Side-chain swaps in a minibinder against a bacterial thiosulfate sulfurtransferase

Target, thiosulfate sulfurtransferase: MPIPYDPHPQFQDYAHPEKLVSAHWLSARLGTPGLRVVESDEDSLLYDIGHIPTAVRIDWRKDLNNHTIRDYITGEDFAALMSSKGINRDDTVVIYGDKSNWWAAFTFWVFELFGHKDVRILNGGRDAWVAEERDTSFDVLDYPTTYYPHY

Starting binder, 71 residues: HETFEEKRNKLFRETKELLQQIDSKTSEEIFETMMELAFFMINVLINDEGYDEAKEKNEKLKKLLEKKRKQ

Computed backbone of the complex, before any changes:
């Protein structure tokens, strides 16, 4: 079942407002089936000291590099990463991070490159969530692996 | 006449093909060019802006990868 867009007026000046959500919107929908939250930070330790409840960490260099001699990004590597993080191909993925979403934006682009249909960015990133004094979690959730087909 | 959507999709496919050539031995210049390309492509994907800049970075990345392959 598709996750509704955030209708917030601030997004309506963008060409593709469906790709942005507010912290208010996200907070109200945490735990919804089919919604996955991804934290992508420059400082990956931030996830360990408090992250948006339900969020998984994707460290673009470490997770996609996998410490192997063959480090280039393939569709197979992306699919394996999604499966290991418990992300279904039809999930709505909301990505956020530190440094004004610098690495979150990069991760967003990677999701688009490999054809994930519904990927969105949390407007204002990690800082907005913390500044609005919303709940954080220390739970490192280990979701069951999914089947994520690559095409 | 080619639409903006057609130009965007073509650039997107070309970018994906180039990224599949990047490996752990990639120079810092190639990596930095990839990050610049990502920045402009995000503007294209969210706000339909920055196509020319993204295309310029894509062409630079292509040239850097061709130089590496010849070595």
């Amino acid at each position: 079942m598709p996750i509704p867009y955030d209708p917030h007026p601030q997004f309506q000046d963008y060409a593709h407002p469906e790709k942005l959500v507010s912290a208010h919107w996200l907070s109200a929908r945490l735990g919804t089936p089919g919604l996955r939250v991804v934290e992508s930070d420059e400082d990956s330790l931030l996830y360990d000291i408090g992250h948006i409840p339900t969020a998984v960490r994707i460290d673009w260099r470490k997770d996609l590099n996998n410490h192997t001699i063959r480090d280039y990004i393939t569709g197979e590597d992306f699919a394996a990463l999604m499966s290991s993080k418990g992300i279904n191909r039809d999930d709505t993925v909301v990505i956020y991070g530190d440094k004004s979403n610098w690495w979150a934006a990069f991760t967003f682009w990677v999701f688009e490159l490999f054809g994930h249909k519904d990927v969105r960015i949390l407007n204002g990133g990690r800082d907005a969530w913390v500044a609005e004094e919303r709940d954080t979690s220390f739970d490192v959730l280990d979701y069951p692996t999914t089947y994520y087909p690559h095409y | 006449h080619e639409t903006f959507e057609e130009k965007r999709n073509k650039l997107f496919r070309e970018t994906k093909e180039l990224l599949q050539q990047i490996d752990s031995k990639t120079s810092e210049e190639i990596f930095e060019t990839m990050m610049e390309l990502a920045f402009f492509m995000i503007n294209v994907l969210i706000n339909d802006e920055g196509y020319d800049e993204a295309k310029e970075k894509n062409e630079k990345l292509k040239k850097l990868l061709e130089k590496k392959r010849k070595q």

All structures and binding effects described here are computed predictions, not experimental observations.

(1) D23->Y changes a binder loop residue that only grazes target D71 and Y72. Against the incumbent (the best design so far, here the starting binder), the swap is predicted to leave a far poorer binder. The variant cannot be placed reliably on the target. A bulky ring may crowd this edge or disturb the loop, but the faint original contacts do not explain so large a loss.

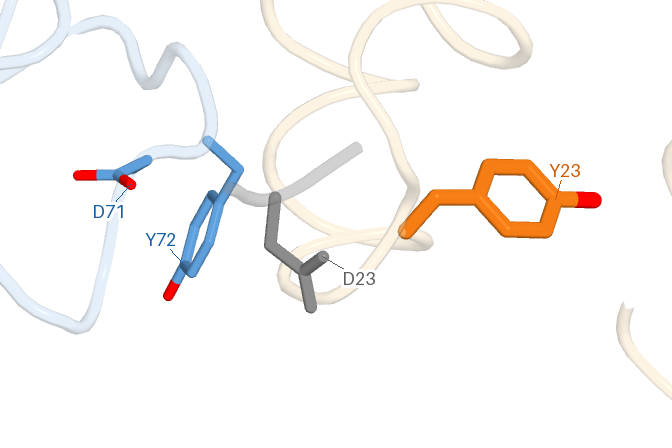
D23->Y overlaid on the incumbent's pose near target D71 and Y72, with the old side chain gray, the new one orange and target residues blue. Throughout, dashed lines are the polar contacts of just the one model drawn; the text counts only contacts that most of the models share.

(2) F31->L replaces a ring in the binder's second helix that rests against target R61 and W103. For this variant, binding to the target probably deteriorates. No dependable pose emerges. Leucine is still hydrophobic, but it lacks the flat aromatic face that may suit neighboring arginine and tryptophan side chains.

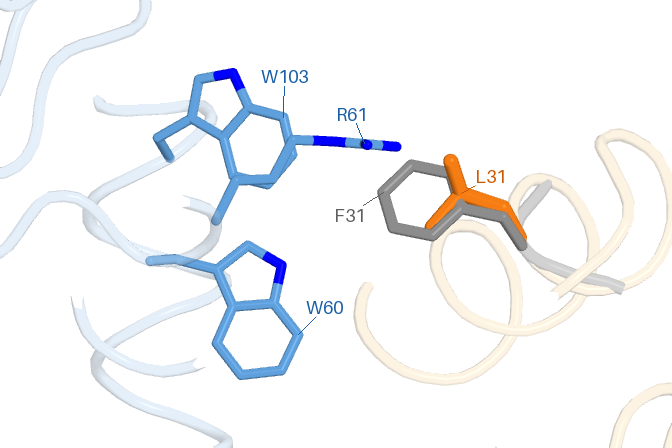
F31->L overlaid on the incumbent's pose, with target W60, R61 and W103.

(3) I46->L acts at the end of the second helix, where isoleucine sits among target Y14, K19, L20 and F108 and forms a backbone-to-backbone hydrogen bond with target H16. Following the swap, the modelled complex is less stable, and its arrangement is uncertain. The two residues have the same volume but branch at different carbons, which suggests that this site is sensitive to shape.

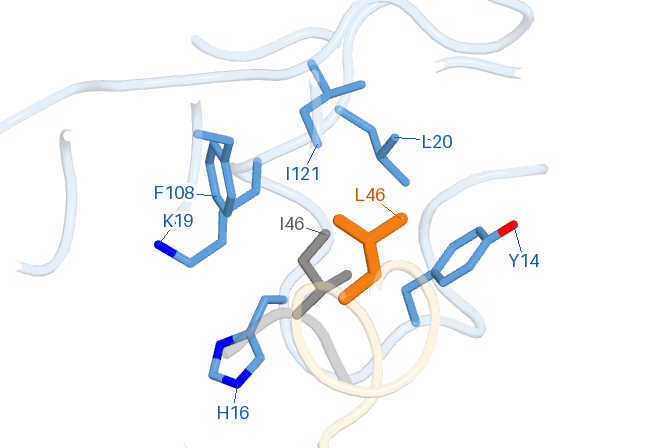
I46->L among target Y14, H16, K19, L20, F108 and I121.

(4) T15->K alters a first-helix residue that touches target W109. The predicted consequence for complex formation is a large loss. The binder no longer settles into a trustworthy pose. Lysine is long and charged, and it may be hard to accommodate where a small side chain meets a hydrophobic surface.

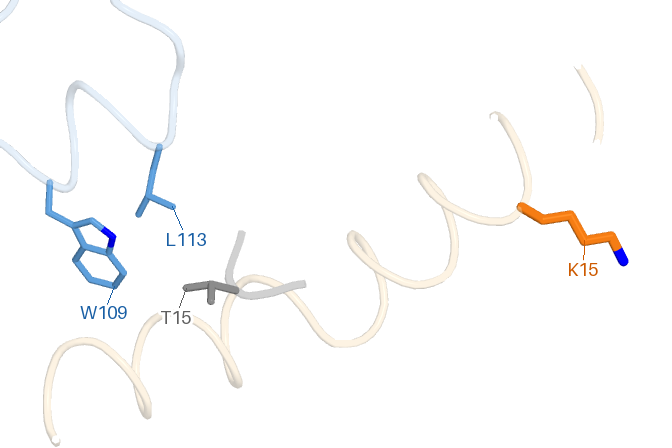
T15->K overlaid on the incumbent's pose, with target W109 and L113.

(5) T15->S/I42->F changes the threonine beside target W109 and a second-helix isoleucine that lies against target A105 and F108. The predicted effect on binding is favorable, and this design becomes the incumbent. S15 still touches W109, while F42 keeps both of its predecessor's partners and also reaches target I121. The ring may fill the space beside the small A105 more completely, but neither swap is tested alone, so the gain belongs to the pair.

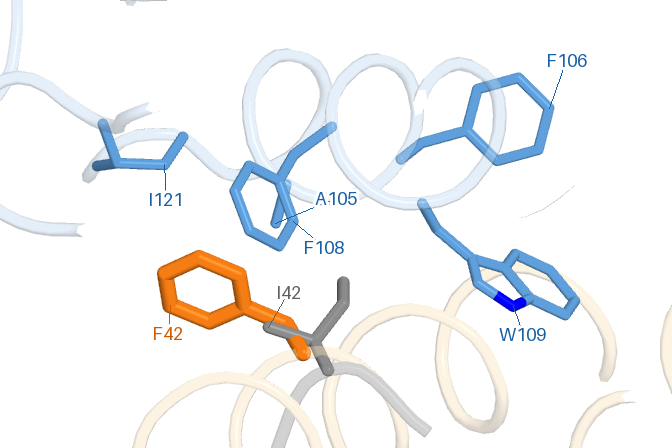
The I42->F swap of this design, with target A105, F106, F108, W109 and I121.

(6) L45->W enlarges a second-helix residue in contact with target F108 and E112. It is likely a major setback for binding. The prediction gives no reliable placement for the variant. A rigid double ring is plausibly too large for the space that leucine occupies against the target helix.

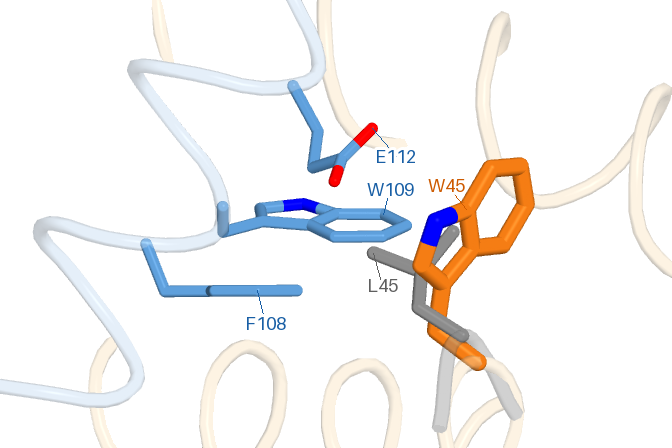
L45->W beside target F108, W109 and E112.

(7) F39->I removes a second-helix ring that leans on target W102. Against the incumbent, the swap is predicted to leave binding about unchanged, and it is not carried forward. I39 meets the same tryptophan. A hydrophobic side chain appears to be enough here, with no clear benefit from an aromatic one.

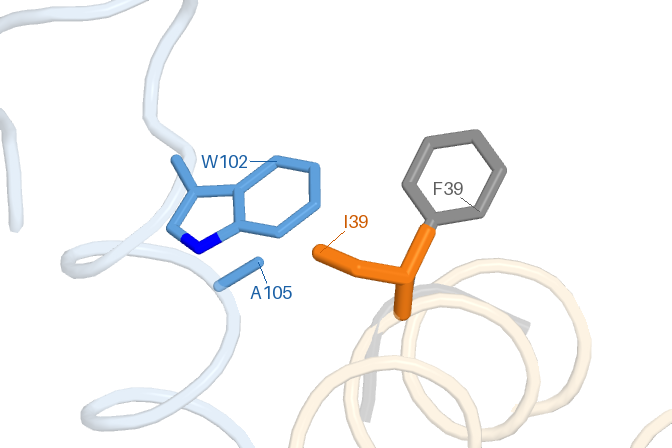
F39->I beside target W102 and A105.

(8) M41->V shortens a second-helix side chain that lies on target W109. For this variant, binding probably weakens. V41 still touches W109, but elsewhere binder K16 loses contact with target L113. Valine may cover the indole ring less well than flexible methionine does, and its branching next to the backbone is less suited to a helix.

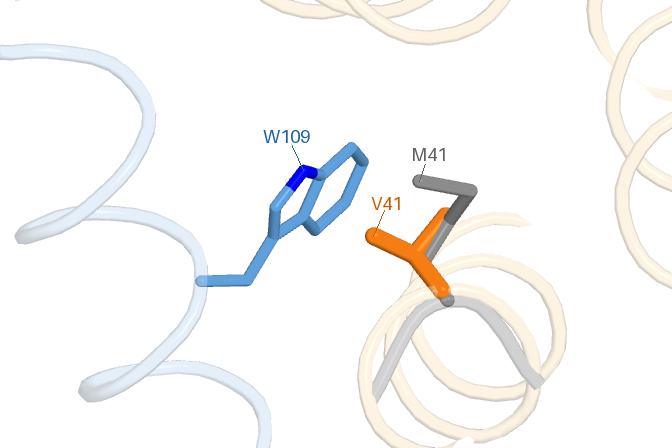
M41->V beside target W109.

(9) I22->P/F42->M changes a binder loop residue that brushes target D71 and Y72, together with the ring set against target A105, F108 and I121. Following these swaps, the complex is predicted to be much less stable. No credible pose is found. Proline restricts the backbone and removes its amide hydrogen, and methionine gives up the ring's broad surface. Either or both could be responsible.

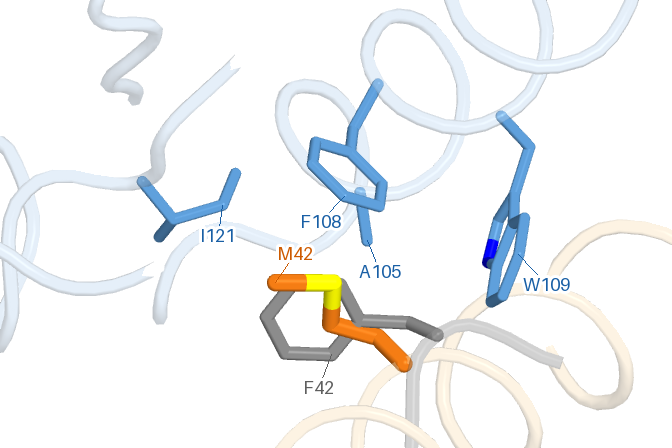
The F42->M swap of this design, with target A105, F108, W109 and I121.

(10) F31->E/I46->M replaces F31, which in the incumbent contacts target W60, and I46, still lodged among target Y14, K19, L20 and F108 and bonded to the H16 backbone. The computed consequence for complex formation is a heavy loss, and the binder's position is unresolved. Glutamate puts a charge where a ring met tryptophan, while methionine lacks isoleucine's compact branching. The effects cannot be separated, although both positions also fare poorly with leucine.

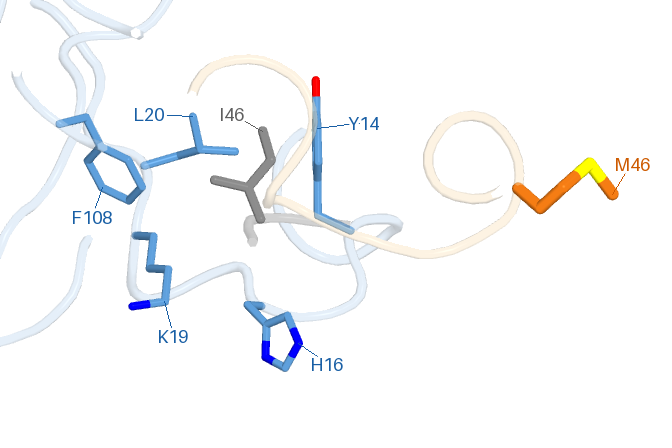
The I46->M swap of this design overlaid on the incumbent's pose, with target Y14, H16, K19, L20 and F108.

(11) L37->E introduces an acid at a second-helix position that touches target W109. The expected effect on binding is unfavorable. E37 remains against the tryptophan, so the contact survives but its chemistry changes. A carboxylate is probably a worse cover for the indole than leucine, since shielding a charge from water is costly.

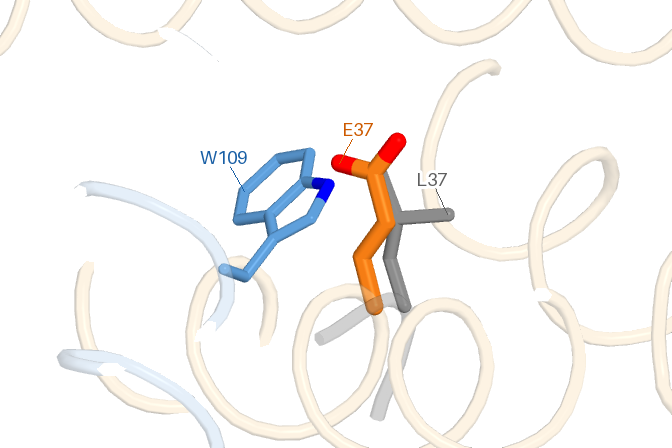
L37->E beside target W109.

(12) F12->W enlarges a first-helix ring that meets target E112 and L113. It is likely a setback for binding. W12 keeps the contact with L113 but not the one with E112. The larger ring may fit awkwardly at this end of the target helix.

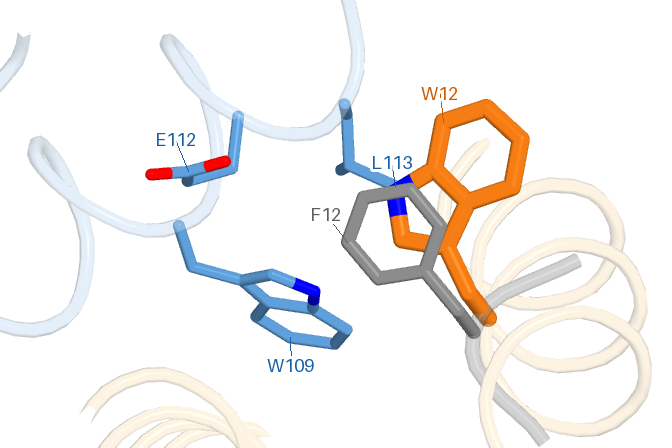
F12->W near target W109, E112 and L113.

(13) F42->I/L45->M restores isoleucine at the site bounded by target A105, F108 and I121, and replaces the leucine next to target F108 and E112. Against the incumbent, the pair is predicted to give a poorer binder. I42 touches the same residues as the ring did, and M45 adds target W109 to its partners, so the contacts alone do not account for the decline. The result fits a preference for phenylalanine at binder position 42, but methionine could equally be the cause.

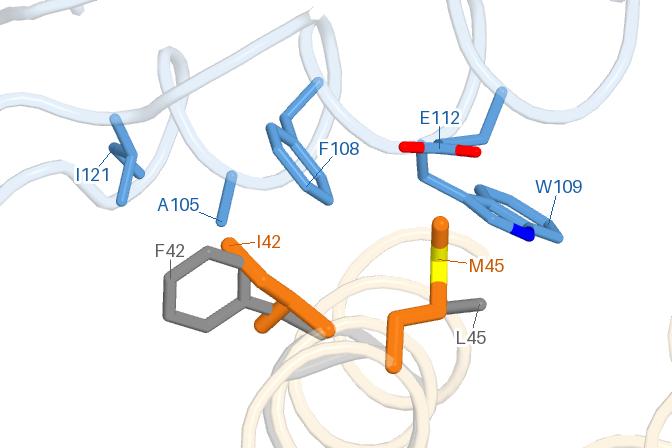
F42->I/L45->M with target A105, F108, W109, E112 and I121.

(14) F12->L puts a smaller, aliphatic side chain in place of the ring against target E112 and L113. For this variant, binding probably improves, and it becomes the incumbent. L12 touches only L113, and binder L45 gains contact with target W109. Tryptophan also gave up E112, so that change cannot by itself explain the gain. The order of leucine, then phenylalanine, then tryptophan suggests that less bulk here lets the binder's helices seat better.

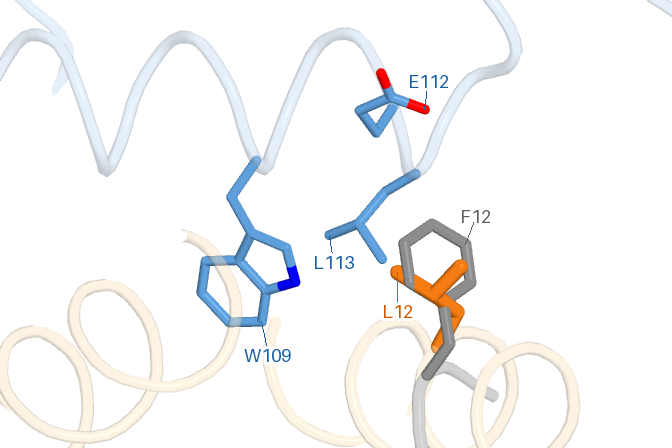
F12->L near target W109, E112 and L113.

(15) L45->H/I46->L changes adjacent binder residues, the first against target F108, W109 and E112 and the second among target Y14, K19, L20 and F108. Following these swaps, the modelled complex is far less stable. H45 loses W109, and L46 loses K19 and F108, although its backbone hydrogen bond to target H16 persists. That bond evidently does not make up for poorer side-chain packing. I46->L was already unfavorable alone in an earlier background, and the more polar histidine may add to the cost.

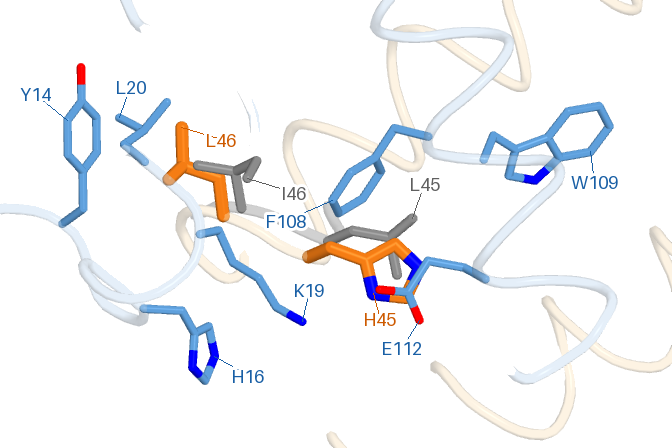
L45->H/I46->L with target Y14, H16, K19, L20, F108, W109 and E112.

(16) S24->L replaces a binder loop serine that makes only glancing contact with target L64, N65 and D71. The predicted consequence for complex formation is a loss. L24 now sits firmly against L64 and N65, so closer contact does not bring a better result. Serine may help to shape the loop, or leucine may be ill suited to this partly polar rim, but the contacts do not settle the matter.

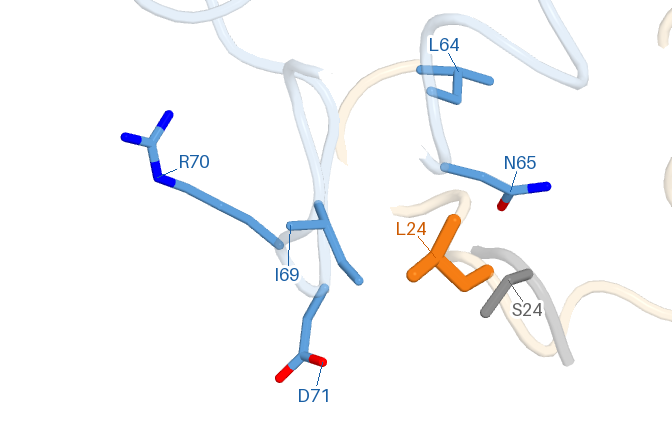
S24->L near target L64, N65, I69, R70 and D71.

(17) L19->F enlarges a first-helix residue that, in the incumbent, touches target I73 and F106. The computed effect on binding is favorable, and this design becomes the incumbent. F19 keeps I73, leaves F106 and reaches target W109, V110, L113 and F114. Elsewhere, binder Q20 gains target T74 and F114, binder M34 gains W109, and binder S15 loses W109. The ring probably fills a hydrophobic hollow between the target's loop and helix that leucine occupied only in part.

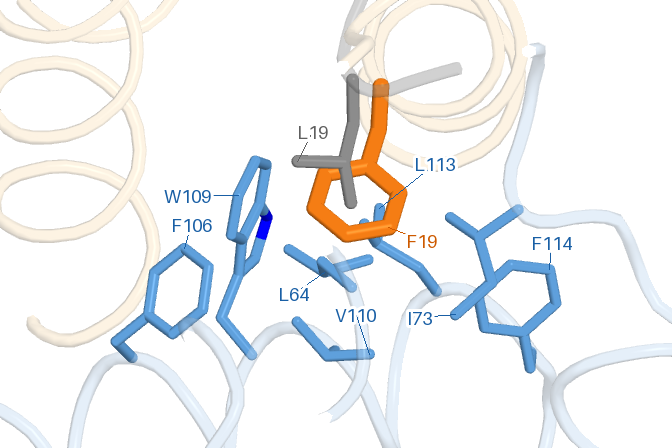
L19->F among target L64, I73, F106, W109, V110, L113 and F114.

(18) I22->M changes the binder loop residue that lightly touches target D71 and Y72. For binding it is likely a wash, and the incumbent stands. M22 rests against Y72, but the closer contact brings no clear benefit, perhaps because it lies at the edge of the interface.

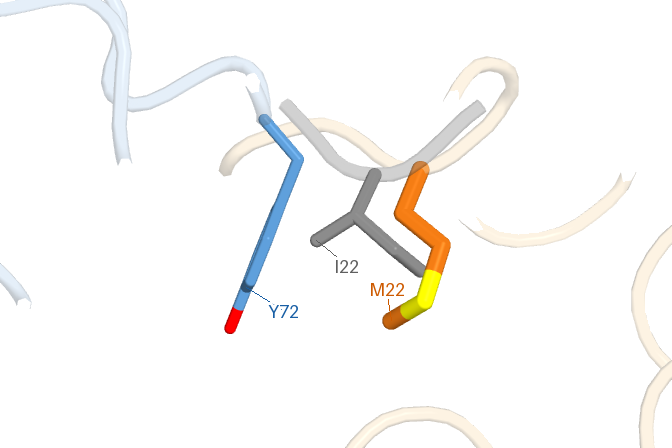
I22->M beside target Y72.

The best design overall is that of paragraph 17, which carries F12->L/T15->S/L19->F/I42->F. It is predicted to bind far better than the starting binder, and its interface is modelled with confidence.

Final binder: HETFEEKRNKLLRESKELFQQIDSKTSEEIFETMMELAFFMFNVLINDEGYDEAKEKNEKLKKLLEKKRKQ

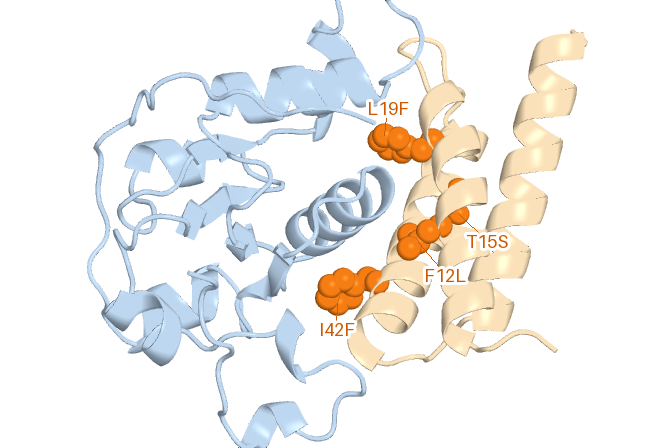
The final complex, with the target pale blue, the binder pale orange and the side chains that differ from the start shown as orange spheres.

The predictions favor a binder that covers the hydrophobic helical surface running from target W102 to F114 with closely fitted nonpolar side chains. Target W109 is the center of this surface, met by binder F19, M34, L37, A38 and M41. Phenylalanine is favored at binder position 19, and leucine at 37 and methionine at 41 do better than an acid and a shorter branched residue, respectively. Binder M35 covers target W102, W103 and F106, and position 39 accepts either phenylalanine or isoleucine against W102. Toward target F108, the favored binder residues are F42 (supported only by paired swaps), L45 and I46. Binder I46, N47 and D48 also supply hydrogen bonds to the target loop at A15 and H16.

Around this core, the predictions favor leucine over larger rings at binder position 12, a small residue at 15 and the original ring at 31, although none of these is among the final design's main contacts. They argue against charge beside target W109, tryptophan at binder position 45, and the tested replacements for binder I46. Tyrosine at 23 and leucine at 24 in the binder's loop are also best avoided. Added bulk is predicted to help where a hydrophobic hollow can receive it, whereas extra contact at the rim brings no gain in these designs.